The target, an alpha/beta fold hydrolase from Rhodospirillales: MQQDSRTIGLEELGGQGETLVLVHGLGGSTNTWFPQAQVLKRDFRIVAYDLAGSARSRAAGDISMARHVEDLLAVVHDTGSPRVHLAGHSMGTIVCQYFAAEHPELVASLALLGAFPEPPEAARNALRERAAKARAEGMRGIADAIVAGGTSDDTKTNQPAVLAFVRESLMAQPPEGYAANCEALAGAKAADLSRIACPTLVLNGDQDRTAPPDVGRAIVSAVRGAEFVLLPGCGHWPTVERAKQVNYALSLFYARLRKPQQAPGEGDAPAQPEAVPVPGFQP

The starting design, a 67-residue minibinder: MTEKIEKIEELNEIRQSINDIVYKMIEKLKKEGDEKNKKKIKLLYRIQRIIEDIFDELVEEIREEEE

The predicted pose of the binder on its target:
Amino acid sequence: MQQDSRTIGLEELGGQGETLVLVHGLGGSTNTWFPQAQVLKRDFRIVAYDLAGSARSRAAGDISMARHVEDLLAVVHDTGSPRVHLAGHSMGTIVCQYFAAEHPELVASLALLGAFPEPPEAARNALRERAAKARAEGMRGIADAIVAGGTSDDTKTNQPAVLAFVRESLMAQPPEGYAANCEALAGAKAADLSRIACPTLVLNGDQDRTAPPDVGRAIVSAVRGAEFVLLPGCGHWPTVERAKQVNYALSLFYARLRKPQQAPGEGDAPAQPEAVPVPGFQP
Amino acid sequence: MTEKIEKIEELNEIRQSINDIVYKMIEKLKKEGDEKNKKKIKLLYRIQRIIEDIFDELVEEIREEEE
């Protein structure tokens, strides 16, 4: 019997407790999340996987946004958790937005890094051209372009190891899989964000040319109670460009979800009418 | 632990307010399209770096507080 070619390479990145599933973006891998996993495994069981056509994924072939959502559903089921926390980066934020809109009962919280709901028309054409370039010339020129255009001025000046990581992340992509993912992203349309019902955090870099702050704020406006964090000095790779600041923002977000007042009746003192909203969290 | 979280959240609100102001200043200068603004924008990015370093140190001191 031939093995199922759609087997997802689920990777446990450590920890225990509630499950946090990490979804990388175009040109990424499970390694995109390594700085976050090192901190968050303190409080979560951390699960990641390589999207079809990316990095070390064996799930090549039929690559589409619908396929990516289908694969995420399989990963969530494989965790054995009835609900999971989701975090997405770049294209992975779109996968997570679709998933949270389609399966709100499975999502305990949503964190979107370098987030946008769909590419604008000009970016769709650029993505199709990039797909052709990947097939014709491989990944080197694309990697150099992403380093130049996708990272902040501060990253370029002060963080050469981050530049090397981003470059290697792109260089590690199979050209045909990367091209197919470019085409999938080029065709993506926004999910119905009004169906997202969980606590939601959006973090975008101020120098992100793919997902500018206004685009992240538009997601926040469409999702009830979502909040926005601006990452200064940060391009399109916040997990590595501003790893410390991202880790602090995520830790605070998750800590609010775990506060005792979310379990009313645990004290003998008279109940307060309602908890004071956490600053930065809007109803 | 809850007290530390509240202190860090208050500090982060201040940080986000400053970041928003600096971002708006930079975006305004970019929209003007004046070549003279390139040096000002570079200096504002340097200010962002210094401010972020200070806030990171303040957050770290709060995290390391006893009691």

The site ran from the target's helical residues K244, Q245, Y248, L252 and R256, across the strand bearing V229 and L230 and the loop at P232, to a charged flank formed by D154, D206 and R217. The binder lay against it with two helices. All structures and binding effects described here were computed, and none was measured. Each design was built on and compared with the best one so far, called the template.

The first design combined E9Q and Q16A in helix 1 with E52D and D56N in helix 2, and was predicted to impair binding severely. No reliable pose emerged. In the template, E9 formed a salt bridge with the target's R256, Q16 hydrogen-bonded to the L230 backbone, E52 rested on P232 and D56 hydrogen-bonded to Q245. Removing charges and shortening side chains could have disturbed any of these.

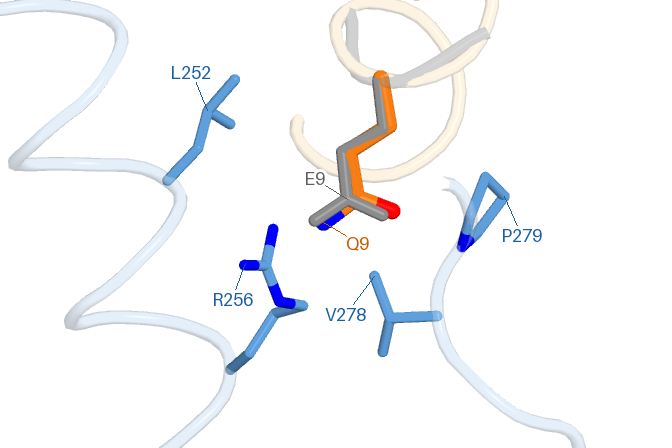
E9Q overlaid on the template's pose near target L252 and R256, with the old side chain gray, the new one orange and target residues blue. Dashes in these pictures mark polar contacts in a single prediction; the text goes by what most predictions agree on, which may be fewer bonds.

E13Q with Y23R, both in helix 1, was strongly disfavored by the calculation and could not be placed with confidence. E13 had no stable contact, whereas Y23 lay against the target's D206, P213 and L230. I suspect the loss of that ring, since a flexible, charged arginine is a poor substitute against proline and leucine.

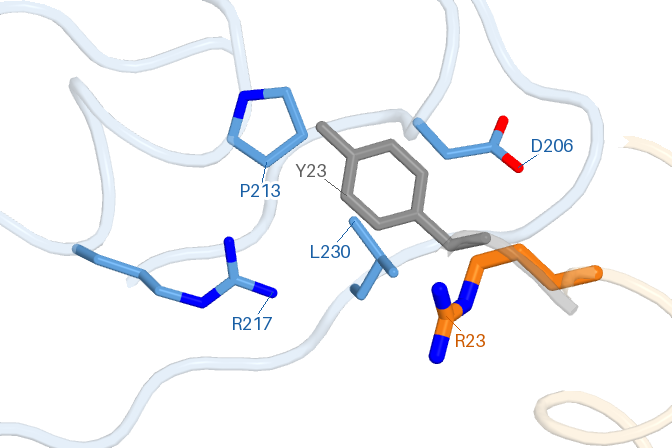
Y23R beside target D206, P213, R217 and L230.

With E52D and D56W in helix 2, the modelled interaction got much weaker, and the pose was again uncertain. Aspartate shortened the side chain that reached the target's P232, while tryptophan put a bulky ring where a small acid had met K244 and Q245. Either could have been responsible.

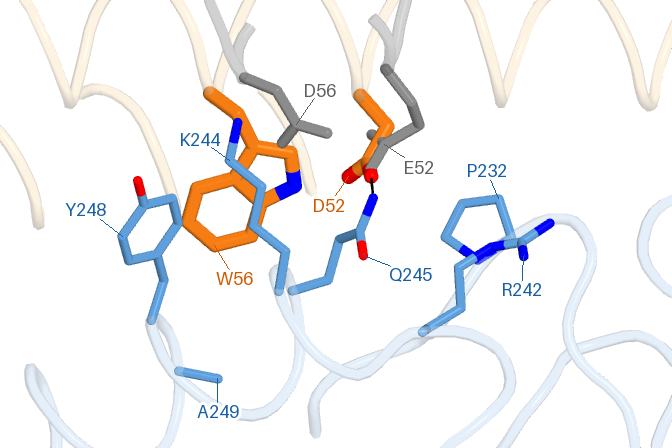
D56W and E52D near target P232, K244, Q245 and Y248.

N19S in helix 1 and E52S in helix 2 left predicted binding about the same. S19 only grazed the target's P232, on which asparagine had rested, but S52 stayed against that proline and hydrogen-bonded to R242. The binder's D53 gained a salt bridge to R242, while its Q48 lost a hydrogen bond to D206. Gains and losses may have cancelled, and the template was kept.

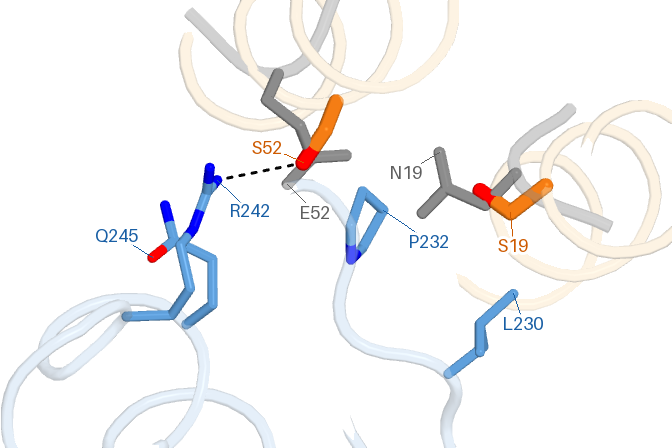
E52S and N19S with target L230, P232, R242 and Q245.

The design carrying E13D and Q16Y in helix 1, plus Y45L and Q48H in helix 2, underperformed badly in silico. Originally, Q16 and Q48 hydrogen-bonded to the target's L230 backbone and D206, respectively, and Y45 leaned on Q207. Rigid rings may not have reproduced the glutamines' geometry, but without a dependable pose this remained conjecture.

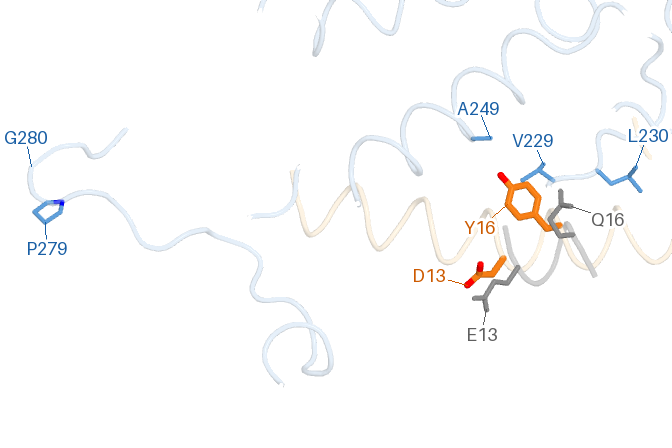
Q16Y and E13D near target V229, L230 and A249.

Y45H, R49Y, E52N and D56Y, all along helix 2, were predicted to weaken binding greatly and yielded no credible pose. They altered the side chains facing the target's Q207, D154, P232 and Q245. Tyrosine could not preserve R49's salt bridge to D154, though that was only one possible cause.

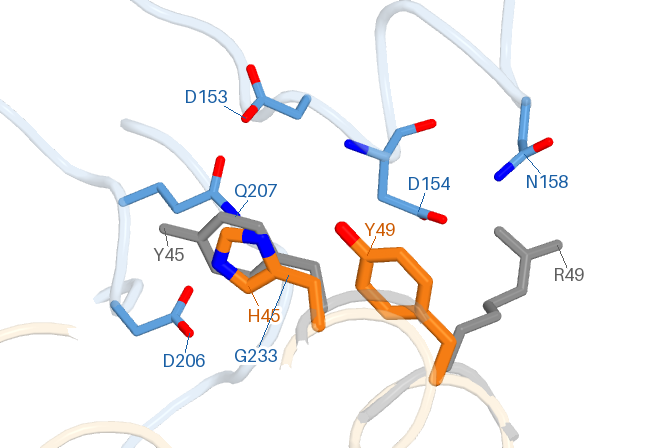
R49Y and Y45H overlaid on the template's pose near target D154, D206 and Q207.

The calculation heavily disfavored R15K with Q16L in helix 1, leaving the binder's position unresolved. R15 had only brushed the target's Q245, and lysine kept its charge. Leucine might cover V229 but has no polar group to bond with the L230 backbone, making Q16L the likelier culprit.

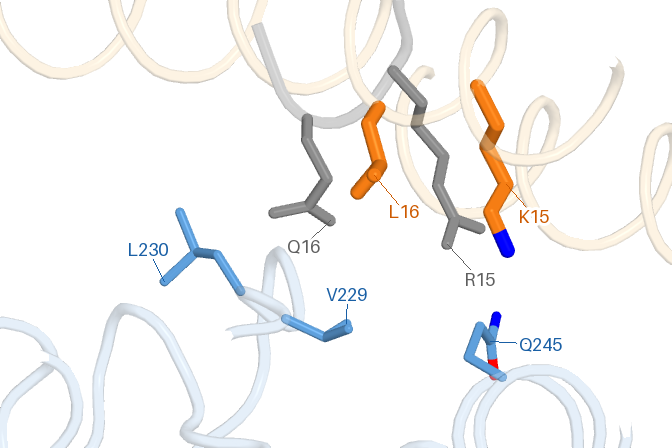
Q16L and R15K beside target V229, L230 and Q245.

N19M in helix 1 with Q48Y in helix 2 made the modelled interaction far weaker, with no trustworthy pose. Both original amides sat against the target's P232, and Q48 also bonded to D206. The larger replacements may have crowded that loop.

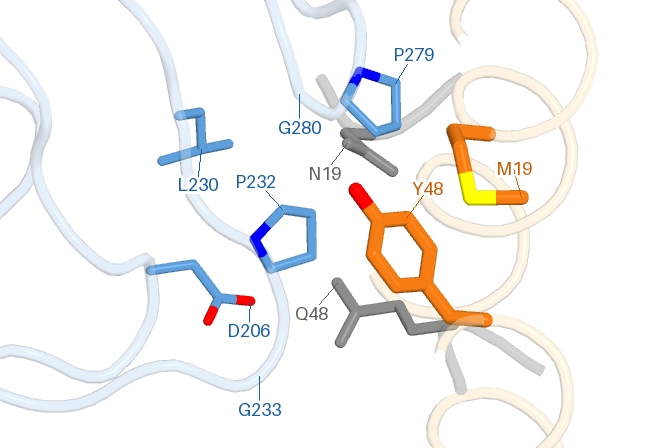
Q48Y and N19M around target D206, P232 and G233.

I8L and D20E, both in helix 1, were predicted to improve binding greatly. I8 had touched only the target's L252, whereas L8 also lay against Y248 and made a backbone hydrogen bond with it. E20 kept the salt bridge to R217 with a longer arm. The binder's N12 now met Y248 and its Q48 bonded to the G233 backbone, although R63 left Y248. The helix may have seated better, but neither replacement was tested alone. This became the template.

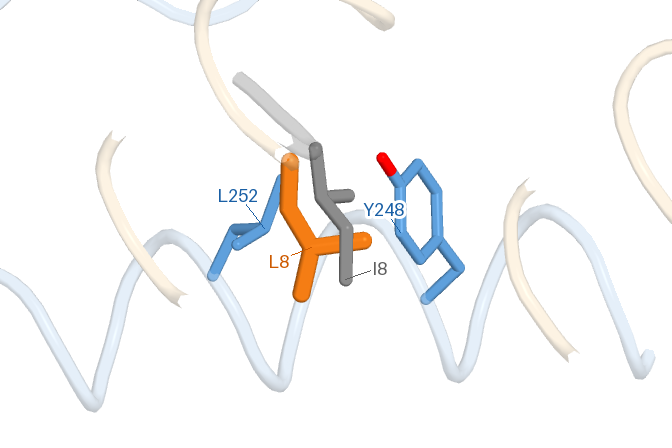
I8L against target Y248 and L252.

E9Q with E20K in helix 1 underperformed by a wide margin in silico. E9 had been only loosely near the target's R256 in this template, and Q9 actually settled against it. K20, however, lost the salt bridge to R217 and found no stable partner. The charge reversal opposite an arginine was the more plausible cause.

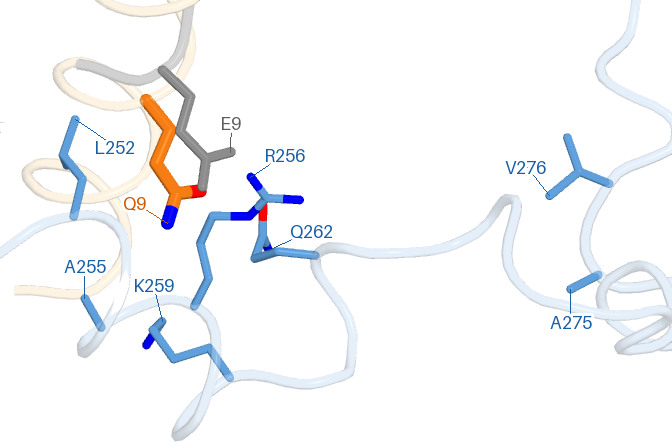
E9Q near target L252, R256 and K259.

N12H in helix 1 and D56E in helix 2 were predicted to strengthen binding. H12 retained asparagine's contacts with the target's Y248 and L252 and also reached V229, while E56 preserved the hydrogen bond to Q245. The broader histidine ring may have covered this largely nonpolar patch better. Both replacements entered the template.

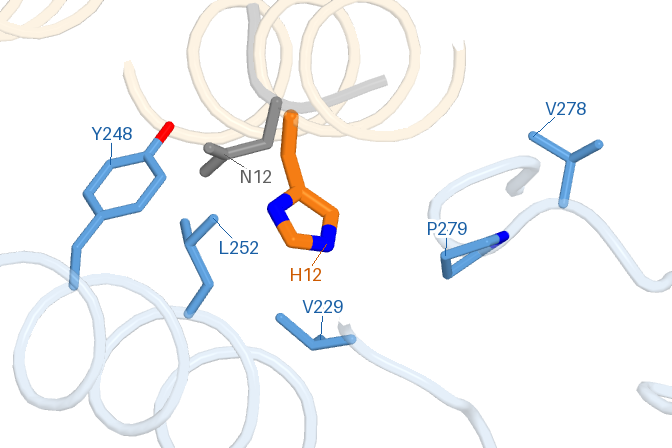
N12H among target V229, Y248 and L252.

The design with R15Y in helix 1 and Y45R, R49K and E52S in helix 2 outperformed the template in silico. Where R15 had skimmed the surface, Y15 lay against the target's P232 and hydrogen-bonded to Q245. R45 kept the Q207 contact and added a salt bridge to D206, while K49 touched D154 without the former salt bridge. S52 traded P232 for a hydrogen bond to Q245. The binder's F55 also met Q245, though Q48 lost its bond to G233. Fuller engagement of Q245 and the new charge pair probably helped, and all four replacements were carried forward.

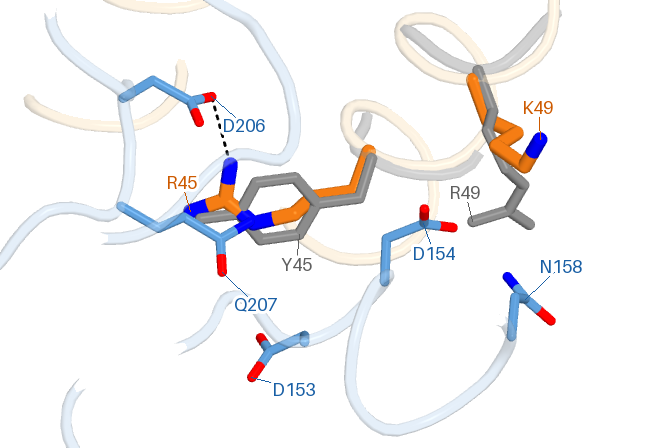
Y45R and R49K facing target D154, D206 and Q207.

E9V in helix 1 with R63K in helix 2 made no clear difference to predicted binding. Valine gave up the salt bridge to the target's R256 but still rested on it and on L252. K63 lost only arginine's glancing contacts with Y248 and S251. The salt bridge thus seemed dispensable, and the template stood.

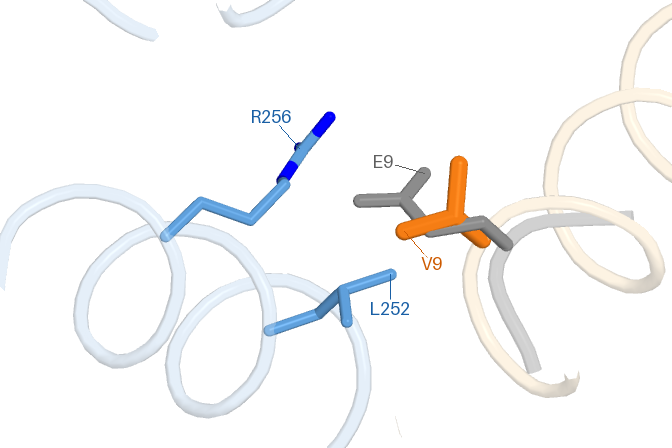
E9V beside target L252 and R256.

The calculation was indifferent to F55I with E56L in helix 2. I55 lost the ring's contact with the target's Q245, and L56 lay against K244 and Q245 without glutamate's hydrogen bond. The binder's Y15 and S52 also lost their bonds to Q245, while L8 gained contact with L252 and H12 a backbone bond with Y248. Helix 1 may have compensated. Neither replacement was kept.

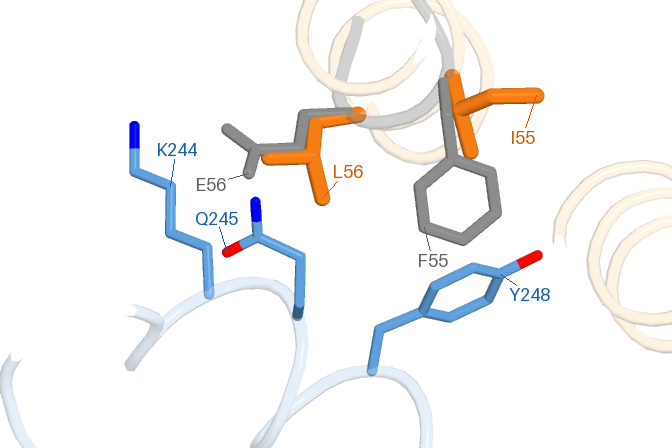
E56L and F55I near target K244, Q245 and Y248, with the old binder overlaid on the new pose.

I5F and E9V in helix 1 left the modelled interaction essentially unchanged. F5 spread over the target's L252, A255 and R256, which isoleucine had at most grazed, but V9 lost the R256 salt bridge and hardly reached L252. The binder's S52 gained a bond to R242. The ring seemed to take over contacts from position 9 without net benefit, so the template remained.

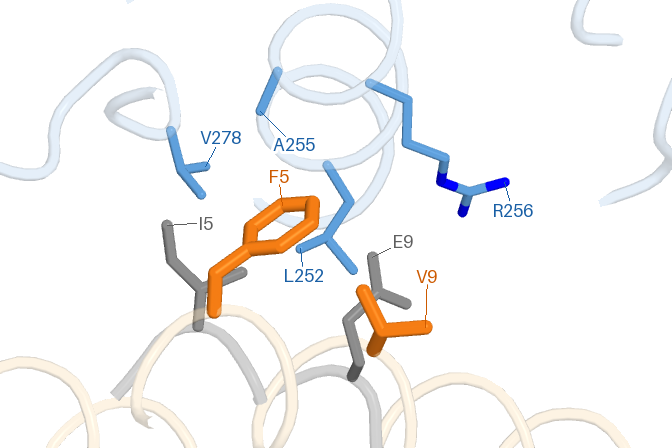
I5F and E9V near target L252, A255 and R256.

Y15R in helix 1 with E56P in helix 2 was predicted to impair binding sharply. Both positions lost their hydrogen bonds to the target's Q245, R15 left P232, and P56 made no lasting contact. The pose shifted, and the binder's R45 lost its salt bridge to D206. Earlier templates had accommodated R15, so I suspect the proline, which lacks the backbone NH a helix needs.

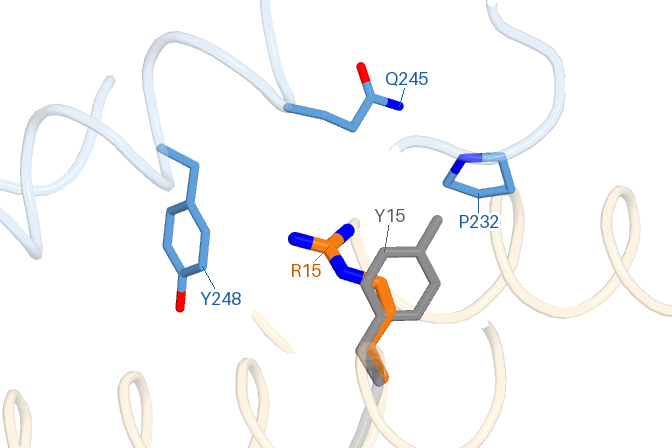
Y15R beside target P232, Q245 and Y248.

The best design overall carried I8L, N12H, R15Y, D20E, Y45R, R49K, E52S and D56E. It was predicted to bind far better than the start, with a confidently modelled interface.

Its sequence: MTEKIEKLEELHEIYQSINEIVYKMIEKLKKEGDEKNKKKIKLLRRIQKIISDIFEELVEEIREEEE

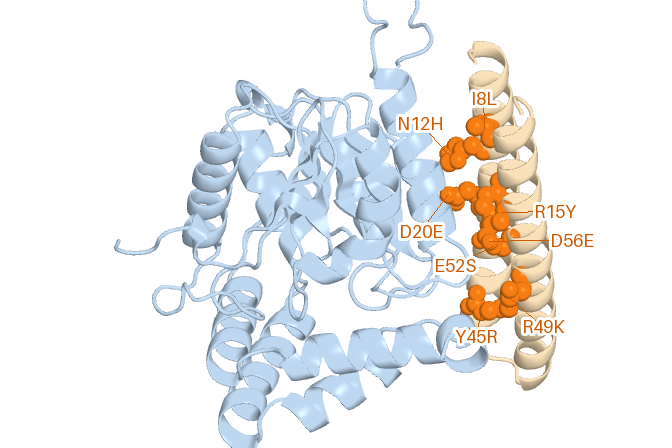
The whole final complex, with the target pale blue, the binder pale orange and side chains that differ from the start as orange spheres.

For this target, the predictions favored a binder that covered the nonpolar center and matched the charges beside it. On helix 1, that meant a histidine ring at 12 over the target's V229 and L252, tyrosine at 15 between P232 and Q245, glutamine at 16 for the L230 backbone, an acid at 20 opposite R217, and tyrosine at 23 on P213 and L230. Leucine at 8 came with the large predicted gain, although it was not a steady contact in the final model. On helix 2, they favored arginine at 45 and glutamine at 48 toward D206, a basic residue at 49 near D154, serine at 52 and glutamate at 56 toward Q245, and V59 and E60 against Y248. Binder positions 5, 9, 55 and 63 appeared tolerant, and 56 also accepted leucine.

The calculation disfavored designs that replaced the binder's Q16, Y23 or Q48, reversed the charge at 20, or put an aromatic ring or proline at 56. Because replacements always came in groups, each of these preferences remained an inference.